The target is an OmpH family outer membrane protein from Sphingomonas.

Target sequence: MKKNLLPVVALAAVALPQVASAQAIAPAVVAVADLQRASSQCNACKTALNALESQVNGLKSLQTSLETPLRTEATAIQTAINGLAGKQPDAALTARIQAFEKKQQDAQRQLATRQQTFERNRAYVLQQIGQKLDPSLASVMQKRGATVILDSGNVAKYSPAVDVTADVIAALNVNIKTLSTTAPAQPAPQGR

Starting minibinder sequence: SSKEILEELKKQIKAVEEAQKELDKELDESGGTDVAIITKFIEAFKAEQNLQRKIIEVMLEAAR

This is the structural model for those sequences.
């Protein structure tokens, strides 16, 4: 006679060493930093930004130096055309106008090249800062006992008590002594 | 035609005015040190060169 009743006692004992939950992630200690401000206010960062500003001023000066002779030549060509009094321009005036248009194109190319060089230099400064930012944030986390640092641009509101921006600036000052403001030259396309 | 030429010249004058206005606005907002200023300088330079070229073209057509 088989009874379905009695092994039930064995079930009760087994159920209990359960499932302690899988180990939880440790509680977070959250800090906030203004990474854009820190990347502009470190000592080497400020020096690099000033050097980039000088490059902008150099581009403004180049534009003025190109613009003045072009404006003078445009005026001279207009005066010569006014003197035609209904006649067709001769070969000399035609060549002068073509040379003027070439000078305009050359000036535009010079400015575009200088702009491209500046953008590469600026990107290179940001790249160098970015490469040092990760170890700087790690140092701040260790120093302050933080397990997460949030960029302030991604946080709607935070207390000054969790603001470690000054610590990030100080860590950047330790990790960056100088910044290059001239990007390495881009290799020319290689011939075969 | 003279009318088409005049309208194109007015278009180029307006383009220069707009580019200069945008440069002046960017200078006021940035104090002249923003990367965006470079783009506005170059746009203003290009607009001025286009106007100079259009003026010469118009004057040559009128001289015929």
């Amino acid at each position: 006679m088989k009874k379905n009743l009695l092994p039930v006692v064995a079930l009760a004992a087994v159920a209990l060493p359960q499932v302690a939950s899988a180990q939880a992630i440790a509680p977070a200690v959250v800090a906030v930093a203004d990474l854009q401000r820190a990347s502009s206010q470190c000592n080497a960062c400020k020096t690099a930004l000033n050097a980039l500003e000088s490059q902008v001023n150099g581009l403004k000066s180049l534009q003025t130096s190109l613009e003045t002779p072009l404006r003078t030549e445009a005026t001279a060509i207009q005066t010569a055309i006014n003197g035609l009094a209904g006649k067709q321009p001769d070969a000399a005036l035609t060549a002068r106008i073509q040379a003027f248009e070439k000078k305009q194109q050359d000036a535009q190319r010079q400015l575009a090249t200088r702009q491209q060089t500046f953008e590469r230099n600026r990107a290179y400064v940001l790249q160098q800062i970015g490469q040092k930012l990760d170890p700087s944030l790690a140092s701040v986390m260790q120093k302050r006992g933080a397990t997460v640092i949030l960029d302030s641009g991604n946080v709607a509101k935070y207390s000054p008590a969790v603001d470690v921006t000054a610590d990030v600036i100080a860590a950047l000052n330790v990790n960056i002594k100088t910044l290059s403001t001239t990007a390495p030259a881009q290799p020319a396309p290689q011939g075969r | 035609s003279s009318k088409e030429i005049l309208e194109e010249l007015k278009k180029q004058i307006k383009a220069v005015e707009e580019a200069q206005k945008e440069l002046d606005k960017e200078l006021d907002e940035s104090g002249g040190t923003d990367v965006a200023i470079i783009t506005k300088f170059i746009e203003a330079f290009k607009a001025e060169q286009n106007l100079q070229r259009k003026i010469i073209e118009v004057m040559l057509e009128a001289a015929r």

All structures and binding effects described here are computed predictions, and none has been measured.

Problem: How does the starting binder fare with p.Phe41Leu/p.Gln52His/p.Arg53Phe, all in its second helix?

Solution: It is predicted to bind far worse. Originally, Phe41 lies against target Lys60 and Gln63, Gln52 against target Ala74 and Phe100, and Arg53 against target Glu101. The candidate has no reliable placement, and no single swap can be blamed. The start remains the working design.

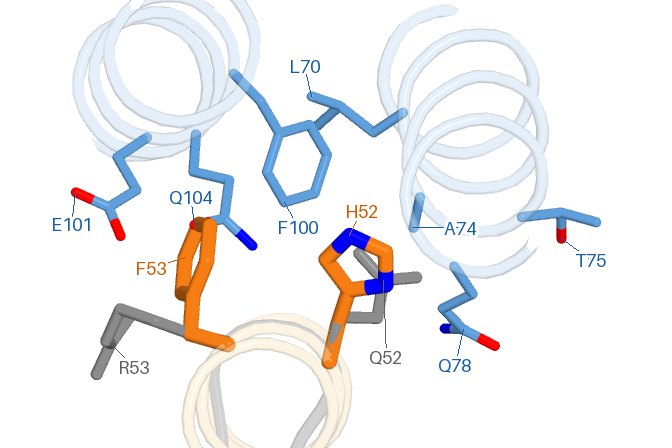
The swaps p.Gln52His/p.Arg53Phe, overlaid on the earlier pose near target Ala74, Phe100 and Glu101, with old side chains gray, new ones orange and target residues blue. Here and below, any dashes link polar atoms that lie close in one sampled model; only those that persist from model to model count as bonds in the text.

Problem: What follows from p.Ile38His/p.Gln52Trp/p.Arg64Thr?

Solution: This candidate is predicted to bind worse and is dropped. Ile38 sits among target Val56, Leu59, Gln115 and Phe118. Histidine loses Val56, reaches Glu119 and hydrogen-bonds to Gln115. Trp52 trades target Phe100 for Arg71 and Gln78, while terminal Thr64 settles against target Gln88. A polar ring may suit the largely hydrophobic patch at 38 poorly, though that swap is not isolated.

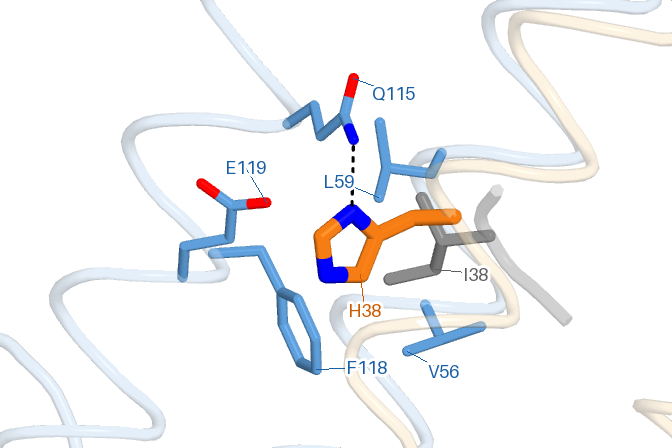
The swap p.Ile38His beside target Val56, Leu59, Gln115 and Phe118.

Problem: What does p.Glu48Gly do in the binder's second helix?

Solution: The binder is predicted to bind far worse, so Glu48 stays. Glutamate forms a salt bridge with target Arg71, despite the like charge of target Glu67 nearby. Glycine leaves no dependable pose, plausibly because it both removes the bridge and loosens the helix.

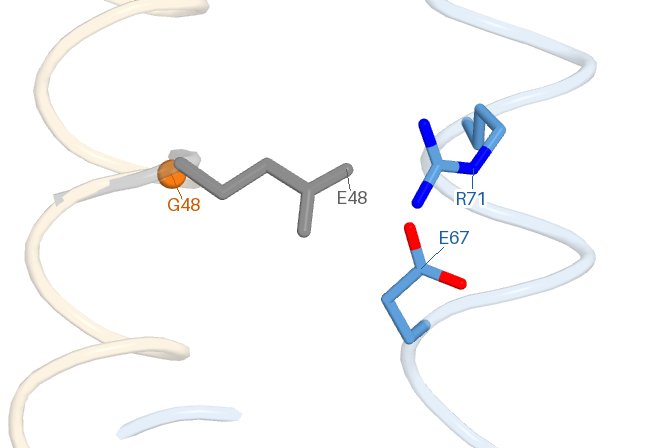
The swap p.Glu48Gly with target Glu67 and Arg71.

Problem: How does p.Phe41Met/p.Lys46Met/p.Gln49Ala compare with the working design?

Solution: It is predicted to bind far worse and is discarded. Besides replacing the ring at 41, it changes Lys46, which rests on target Gln108, and Gln49, which hydrogen-bonds to target Gln104. Alanine has no side-chain amide for such bonding, but without a trustworthy pose the cause stays open.

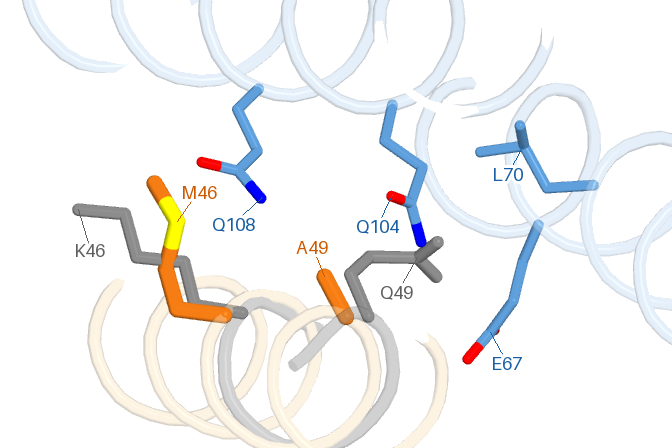
The swaps p.Gln49Ala/p.Lys46Met, overlaid on the earlier pose near target Gln104 and Gln108.

Problem: What is the effect of p.Glu48His?

Solution: Histidine is predicted to bind worse and is not adopted. Mostly neutral, it makes no lasting target contact. Losing the salt bridge to target Arg71 apparently outweighs any relief from repulsion by target Glu67.

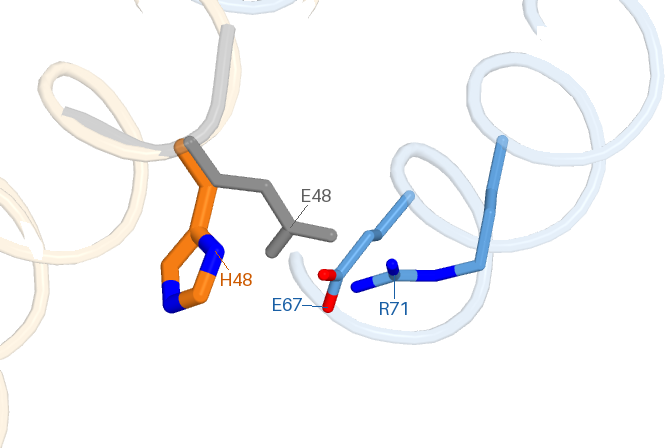
The swap p.Glu48His with target Glu67 and Arg71.

Problem: What happens with p.Arg64Leu at the binder's C-terminus?

Solution: Predicted binding is about the same, and Arg64 stays. Arginine only grazes Gln88 in a target loop, whereas leucine rests against it. Packing at this edge seems to count for little.

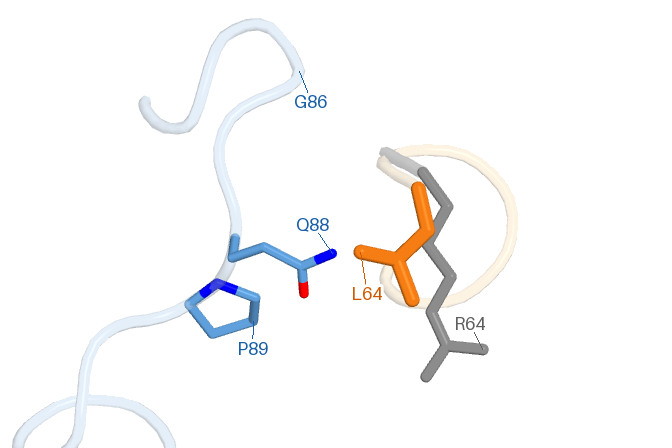
The swap p.Arg64Leu near target Gly86, Gln88 and Pro89.

Problem: How does p.Met59Val, late in the second helix, affect the binder?

Solution: This candidate is predicted to bind far worse and is set aside. Met59 lies against target Gln78 and Ile81, while the valine version finds no convincing pose. Short, branched valine probably lacks the reach, and it is also less suited to helices.

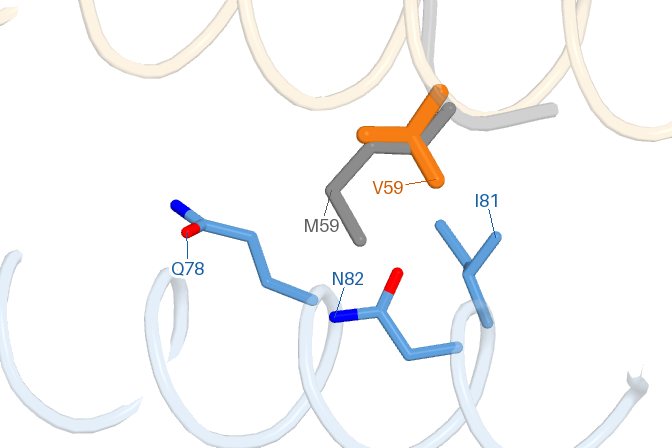
The swap p.Met59Val near target Gln78, Ile81 and Asn82.

Problem: What comes of p.Thr33Asn/p.Val35Leu/p.Thr39Tyr, in the binder's connecting loop and the start of its second helix?

Solution: The combination is predicted to bind worse and is not kept. Asn33 gives up threonine's contact with target Glu53. Leu35 retains target Glu119 and Arg122 and adds Phe118, while Tyr39, like threonine, only brushes target Gln115. The lost loop contact may matter, but the effects cannot be separated.

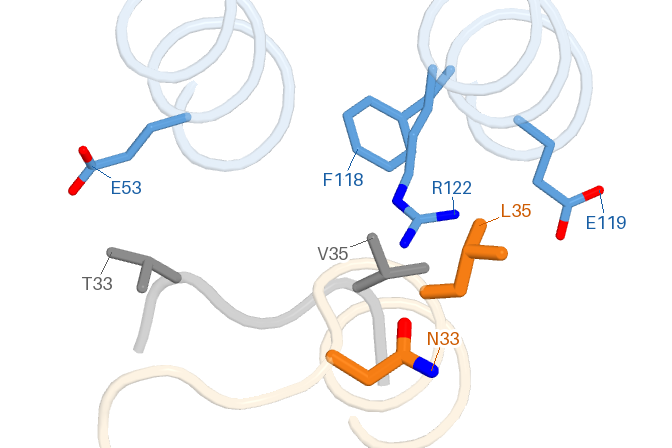
The swaps p.Val35Leu/p.Thr33Asn with target Glu53, Phe118, Glu119 and Arg122.

Problem: Where does p.Phe45Met/p.Gln52Tyr/p.Arg53Tyr leave the binder?

Solution: It is predicted to bind far worse, so the working design stands. Phe45 fills a broad site lined by target Gln63, Glu67, Leu70, Ala107, Gln108 and Leu111. Flexible methionine may fill it poorly, or the tyrosines may fit badly near target Ala74 and Glu101. No reliable pose emerges to settle this.

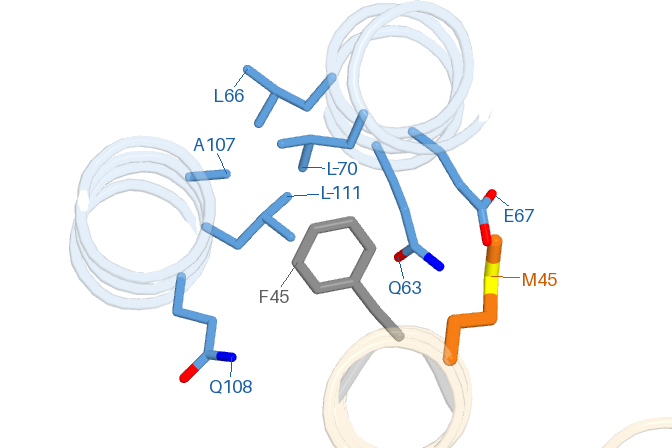
The swap p.Phe45Met, overlaid on the earlier pose near target Gln63, Leu70, Ala107 and Leu111.

Problem: What results from p.Thr39Ser/p.Lys46Asn/p.Gln52Leu, all in the second helix?

Solution: This candidate is predicted to bind better and becomes the working design, with all three swaps carried forward. Ser39 still only skims target Gln115. Asn46 hydrogen-bonds to target Gln108, where lysine simply packed. Leu52 keeps glutamine's neighbors, target Ala74 and Phe100, but offers them a nonpolar surface. Either of the latter swaps could explain the gain.

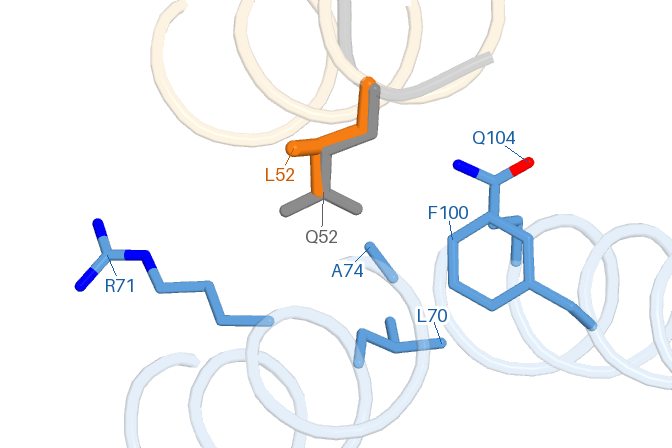
The swap p.Gln52Leu near target Leu70, Ala74 and Phe100.

Problem: How does the new working design respond to p.Glu48Gln?

Solution: It is predicted to bind worse, and glutamate is retained. Glutamine is similar in size but uncharged, loses target Arg71 and only grazes target Glu67. Binder Phe41 also loses its backbone hydrogen bond with target Gln63, and binder Phe45 its contact with target Leu70. The negative charge itself appears to matter.

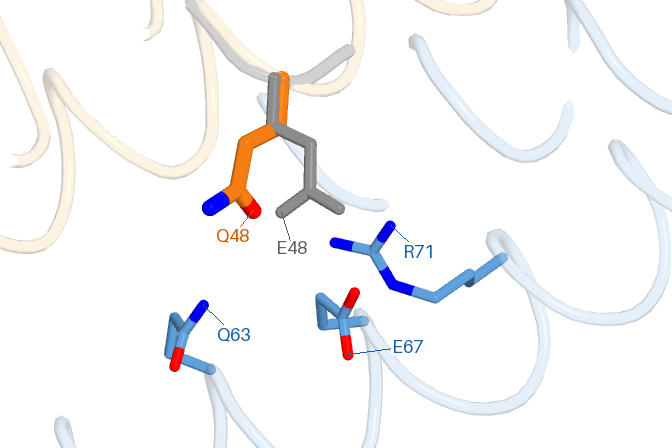
The swap p.Glu48Gln with target Gln63, Glu67 and Arg71.

Problem: What does p.Phe41Glu do?

Solution: Predicted binding stays roughly level, and the swap is not adopted. Glutamate only brushes target Lys60 and Gln63, where the ring packed. Binder Ile38 gains target Lys60 but loses Gln115 and Phe118, and binder Ile42 loses target Leu111. The contacts do not explain why these losses cost so little.

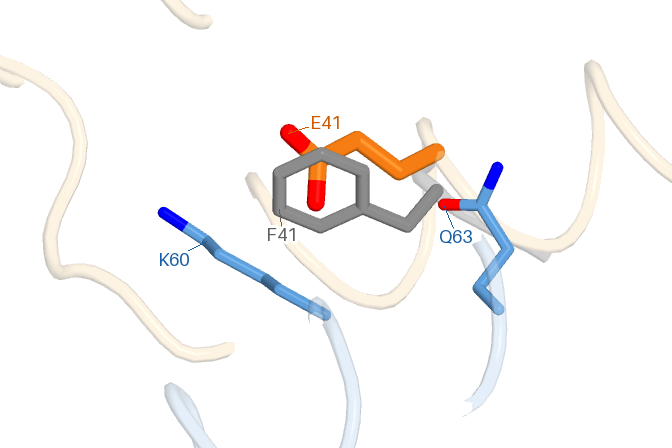
The swap p.Phe41Glu with target Lys60 and Gln63.

Problem: What follows from p.Glu57Arg, a charge reversal in the second helix?

Solution: The candidate is predicted to bind far better and takes over as the working design. Neither side chain touches the target consistently, so direct contacts do not explain this. Elsewhere, the binder's first helix engages: Glu17 forms a salt bridge with target Arg71, Asp24 forms one with target Lys60, and Leu27 packs against that lysine. Binder Ile38 loses target Leu59 and Gln115, and Phe41 its hydrogen bond with target Gln63. Arginine may act at a distance, perhaps by easing repulsion from target Glu101.

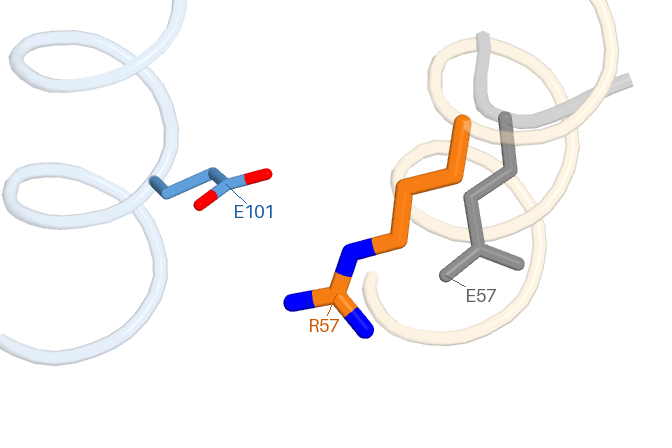
The swap p.Glu57Arg with target Glu101.

Problem: How does p.Ala63Leu, at the end of the second helix, perform?

Solution: Leucine is predicted to bind far worse, so alanine stays. Ala63 lightly touches target Leu84, Gly86 and Lys87. Leucine presses against Gly86 and makes a backbone hydrogen bond with target Gln88, but the distant salt bridge between binder Asp24 and target Lys60 disappears. Bulk against this loop may shift the whole binder.

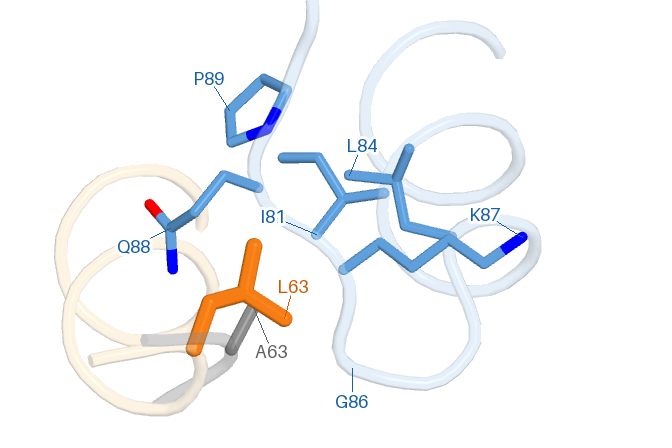
The swap p.Ala63Leu near target Leu84, Gly86, Lys87 and Gln88.

Problem: What difference does p.Phe41Tyr make?

Solution: Very little changes in predicted binding, and Phe41 stays. Tyrosine keeps target Lys60 and Gln63 but loses Leu59, while binder Leu27 leaves target Lys60. Together with the glutamate result, this suggests that position 41 is fairly tolerant.

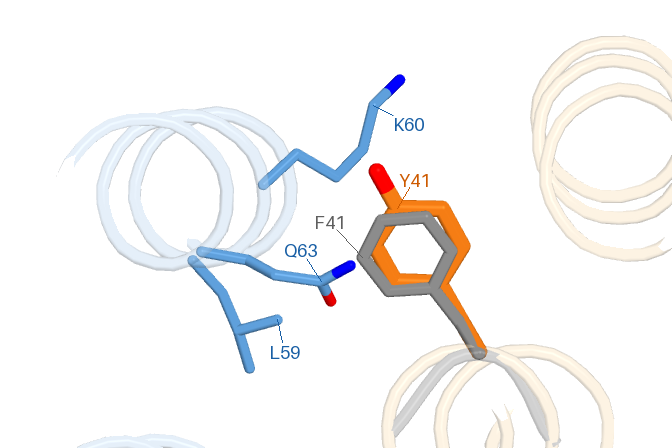
The swap p.Phe41Tyr with target Leu59, Lys60 and Gln63.

Problem: How does the binder fare with p.Ile42Leu/p.Asn50Gln/p.Arg53Lys?

Solution: It is predicted to bind about as well, and the working design is unchanged. Leu42 keeps target Gln115 and trades Leu59 for Leu111 and Ala112. Position 50 still only skims target Gln108. Lys53 keeps target Glu101 but loses arginine's hydrogen bond to Gln104. Binder Gln20 gains a hydrogen bond to target Glu67, while binder Asp28 loses its salt bridge to target Lys60. These exchanges may cancel out.

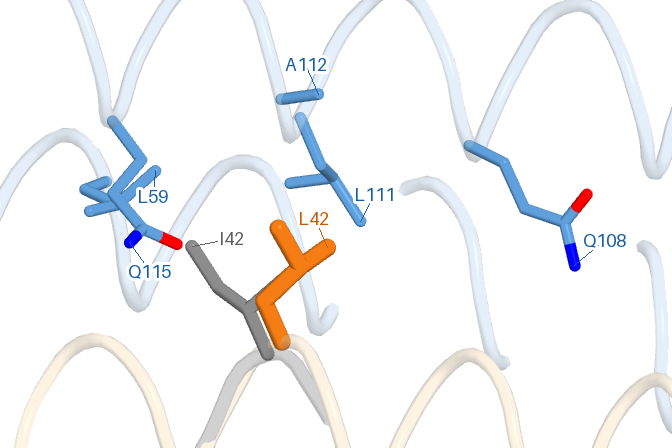
The swap p.Ile42Leu near target Leu59, Leu111, Ala112 and Gln115.

Problem: What is the outcome of p.Phe45Leu/p.Glu48Arg/p.Arg53Leu?

Solution: This candidate is predicted to bind worse and is dropped. Of the ring's broad site, Leu45 keeps only target Gln63. Arg48 forms a salt bridge with target Glu67 but faces the like charge of Arg71. Leu53 adds target Phe100 and loses the hydrogen bond to Gln104. The underfilled site and reversed charge are both plausible causes.

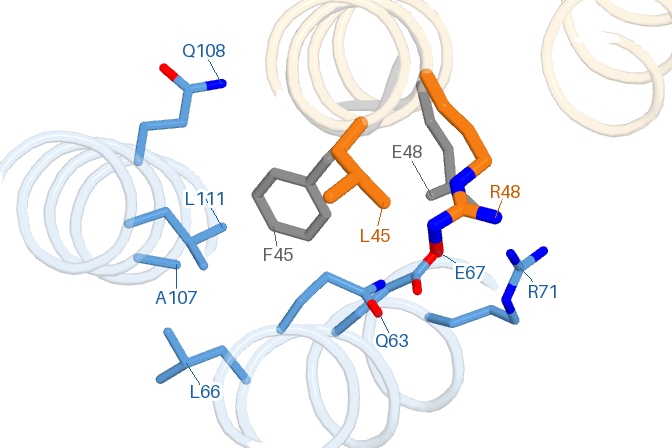
The swaps p.Phe45Leu/p.Glu48Arg near target Gln63, Glu67, Arg71 and Leu111.

Problem: What happens with p.Leu52Gln/p.Ala63Leu/p.Arg64Lys?

Solution: The binder is predicted to bind far worse, and the swaps are discarded. Gln52 still touches target Ala74, and Lys64, like arginine, only grazes target Gln88. Leu63 again meets target Gly86 and Gln88, while binder Glu17, Asp24 and Leu27 lose their contacts with target Arg71 and Lys60. Leu63 is the likeliest cause, since it produces a large predicted loss alone.

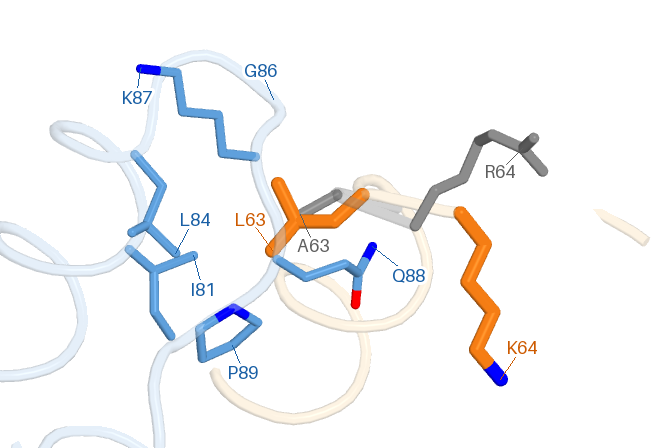
The swaps p.Ala63Leu/p.Arg64Lys near target Gly86, Lys87 and Gln88.

The best design overall carries p.Thr39Ser/p.Lys46Asn/p.Gln52Leu/p.Glu57Arg. It has a confidently modelled interface and is predicted to bind far better than the start.

Final sequence: SSKEILEELKKQIKAVEEAQKELDKELDESGGTDVAIISKFIEAFNAEQNLLRKIIRVMLEAAR

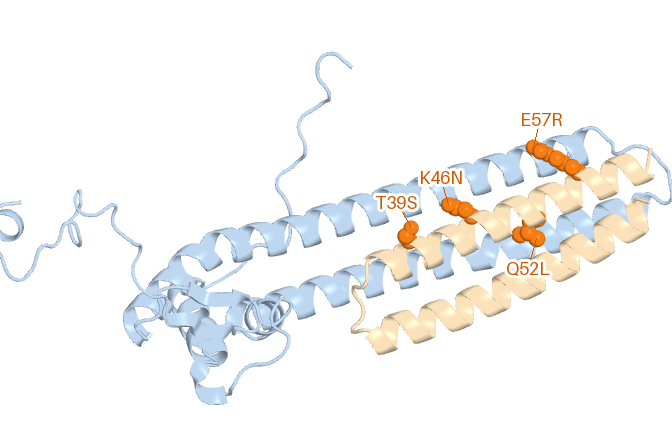
The final complex, with the target pale blue, the binder pale orange and side chains that differ from the start as orange spheres.

Against this target, the predictions favor a binder whose second helix lays nonpolar side chains along the target's helices. Binder Ile38 meets target Val56 and Phe118, aromatic Phe45 covers target Ala107 and Leu111, and long Met59 reaches target Ile81. Binder Ile56 and Leu60, never varied, cover target Ile77, Ile81, Ile97 and Phe100. Leucine at 52 and asparagine at 46 are favored as part of a set, and Gln49 hydrogen-bonds to target Gln104.

The predictions also favor glutamate at binder position 48, facing target Arg71, and arginine over glutamate at 57. In the best model, acidic residues on the first helix pair with target Lys60 and Arg71. Binder positions 41 and 64 allow some variety. The changes to avoid are removing the negative charge at 48, shortening Met59 to valine, enlarging Ala63 to leucine and, less certainly, giving up the ring at 45.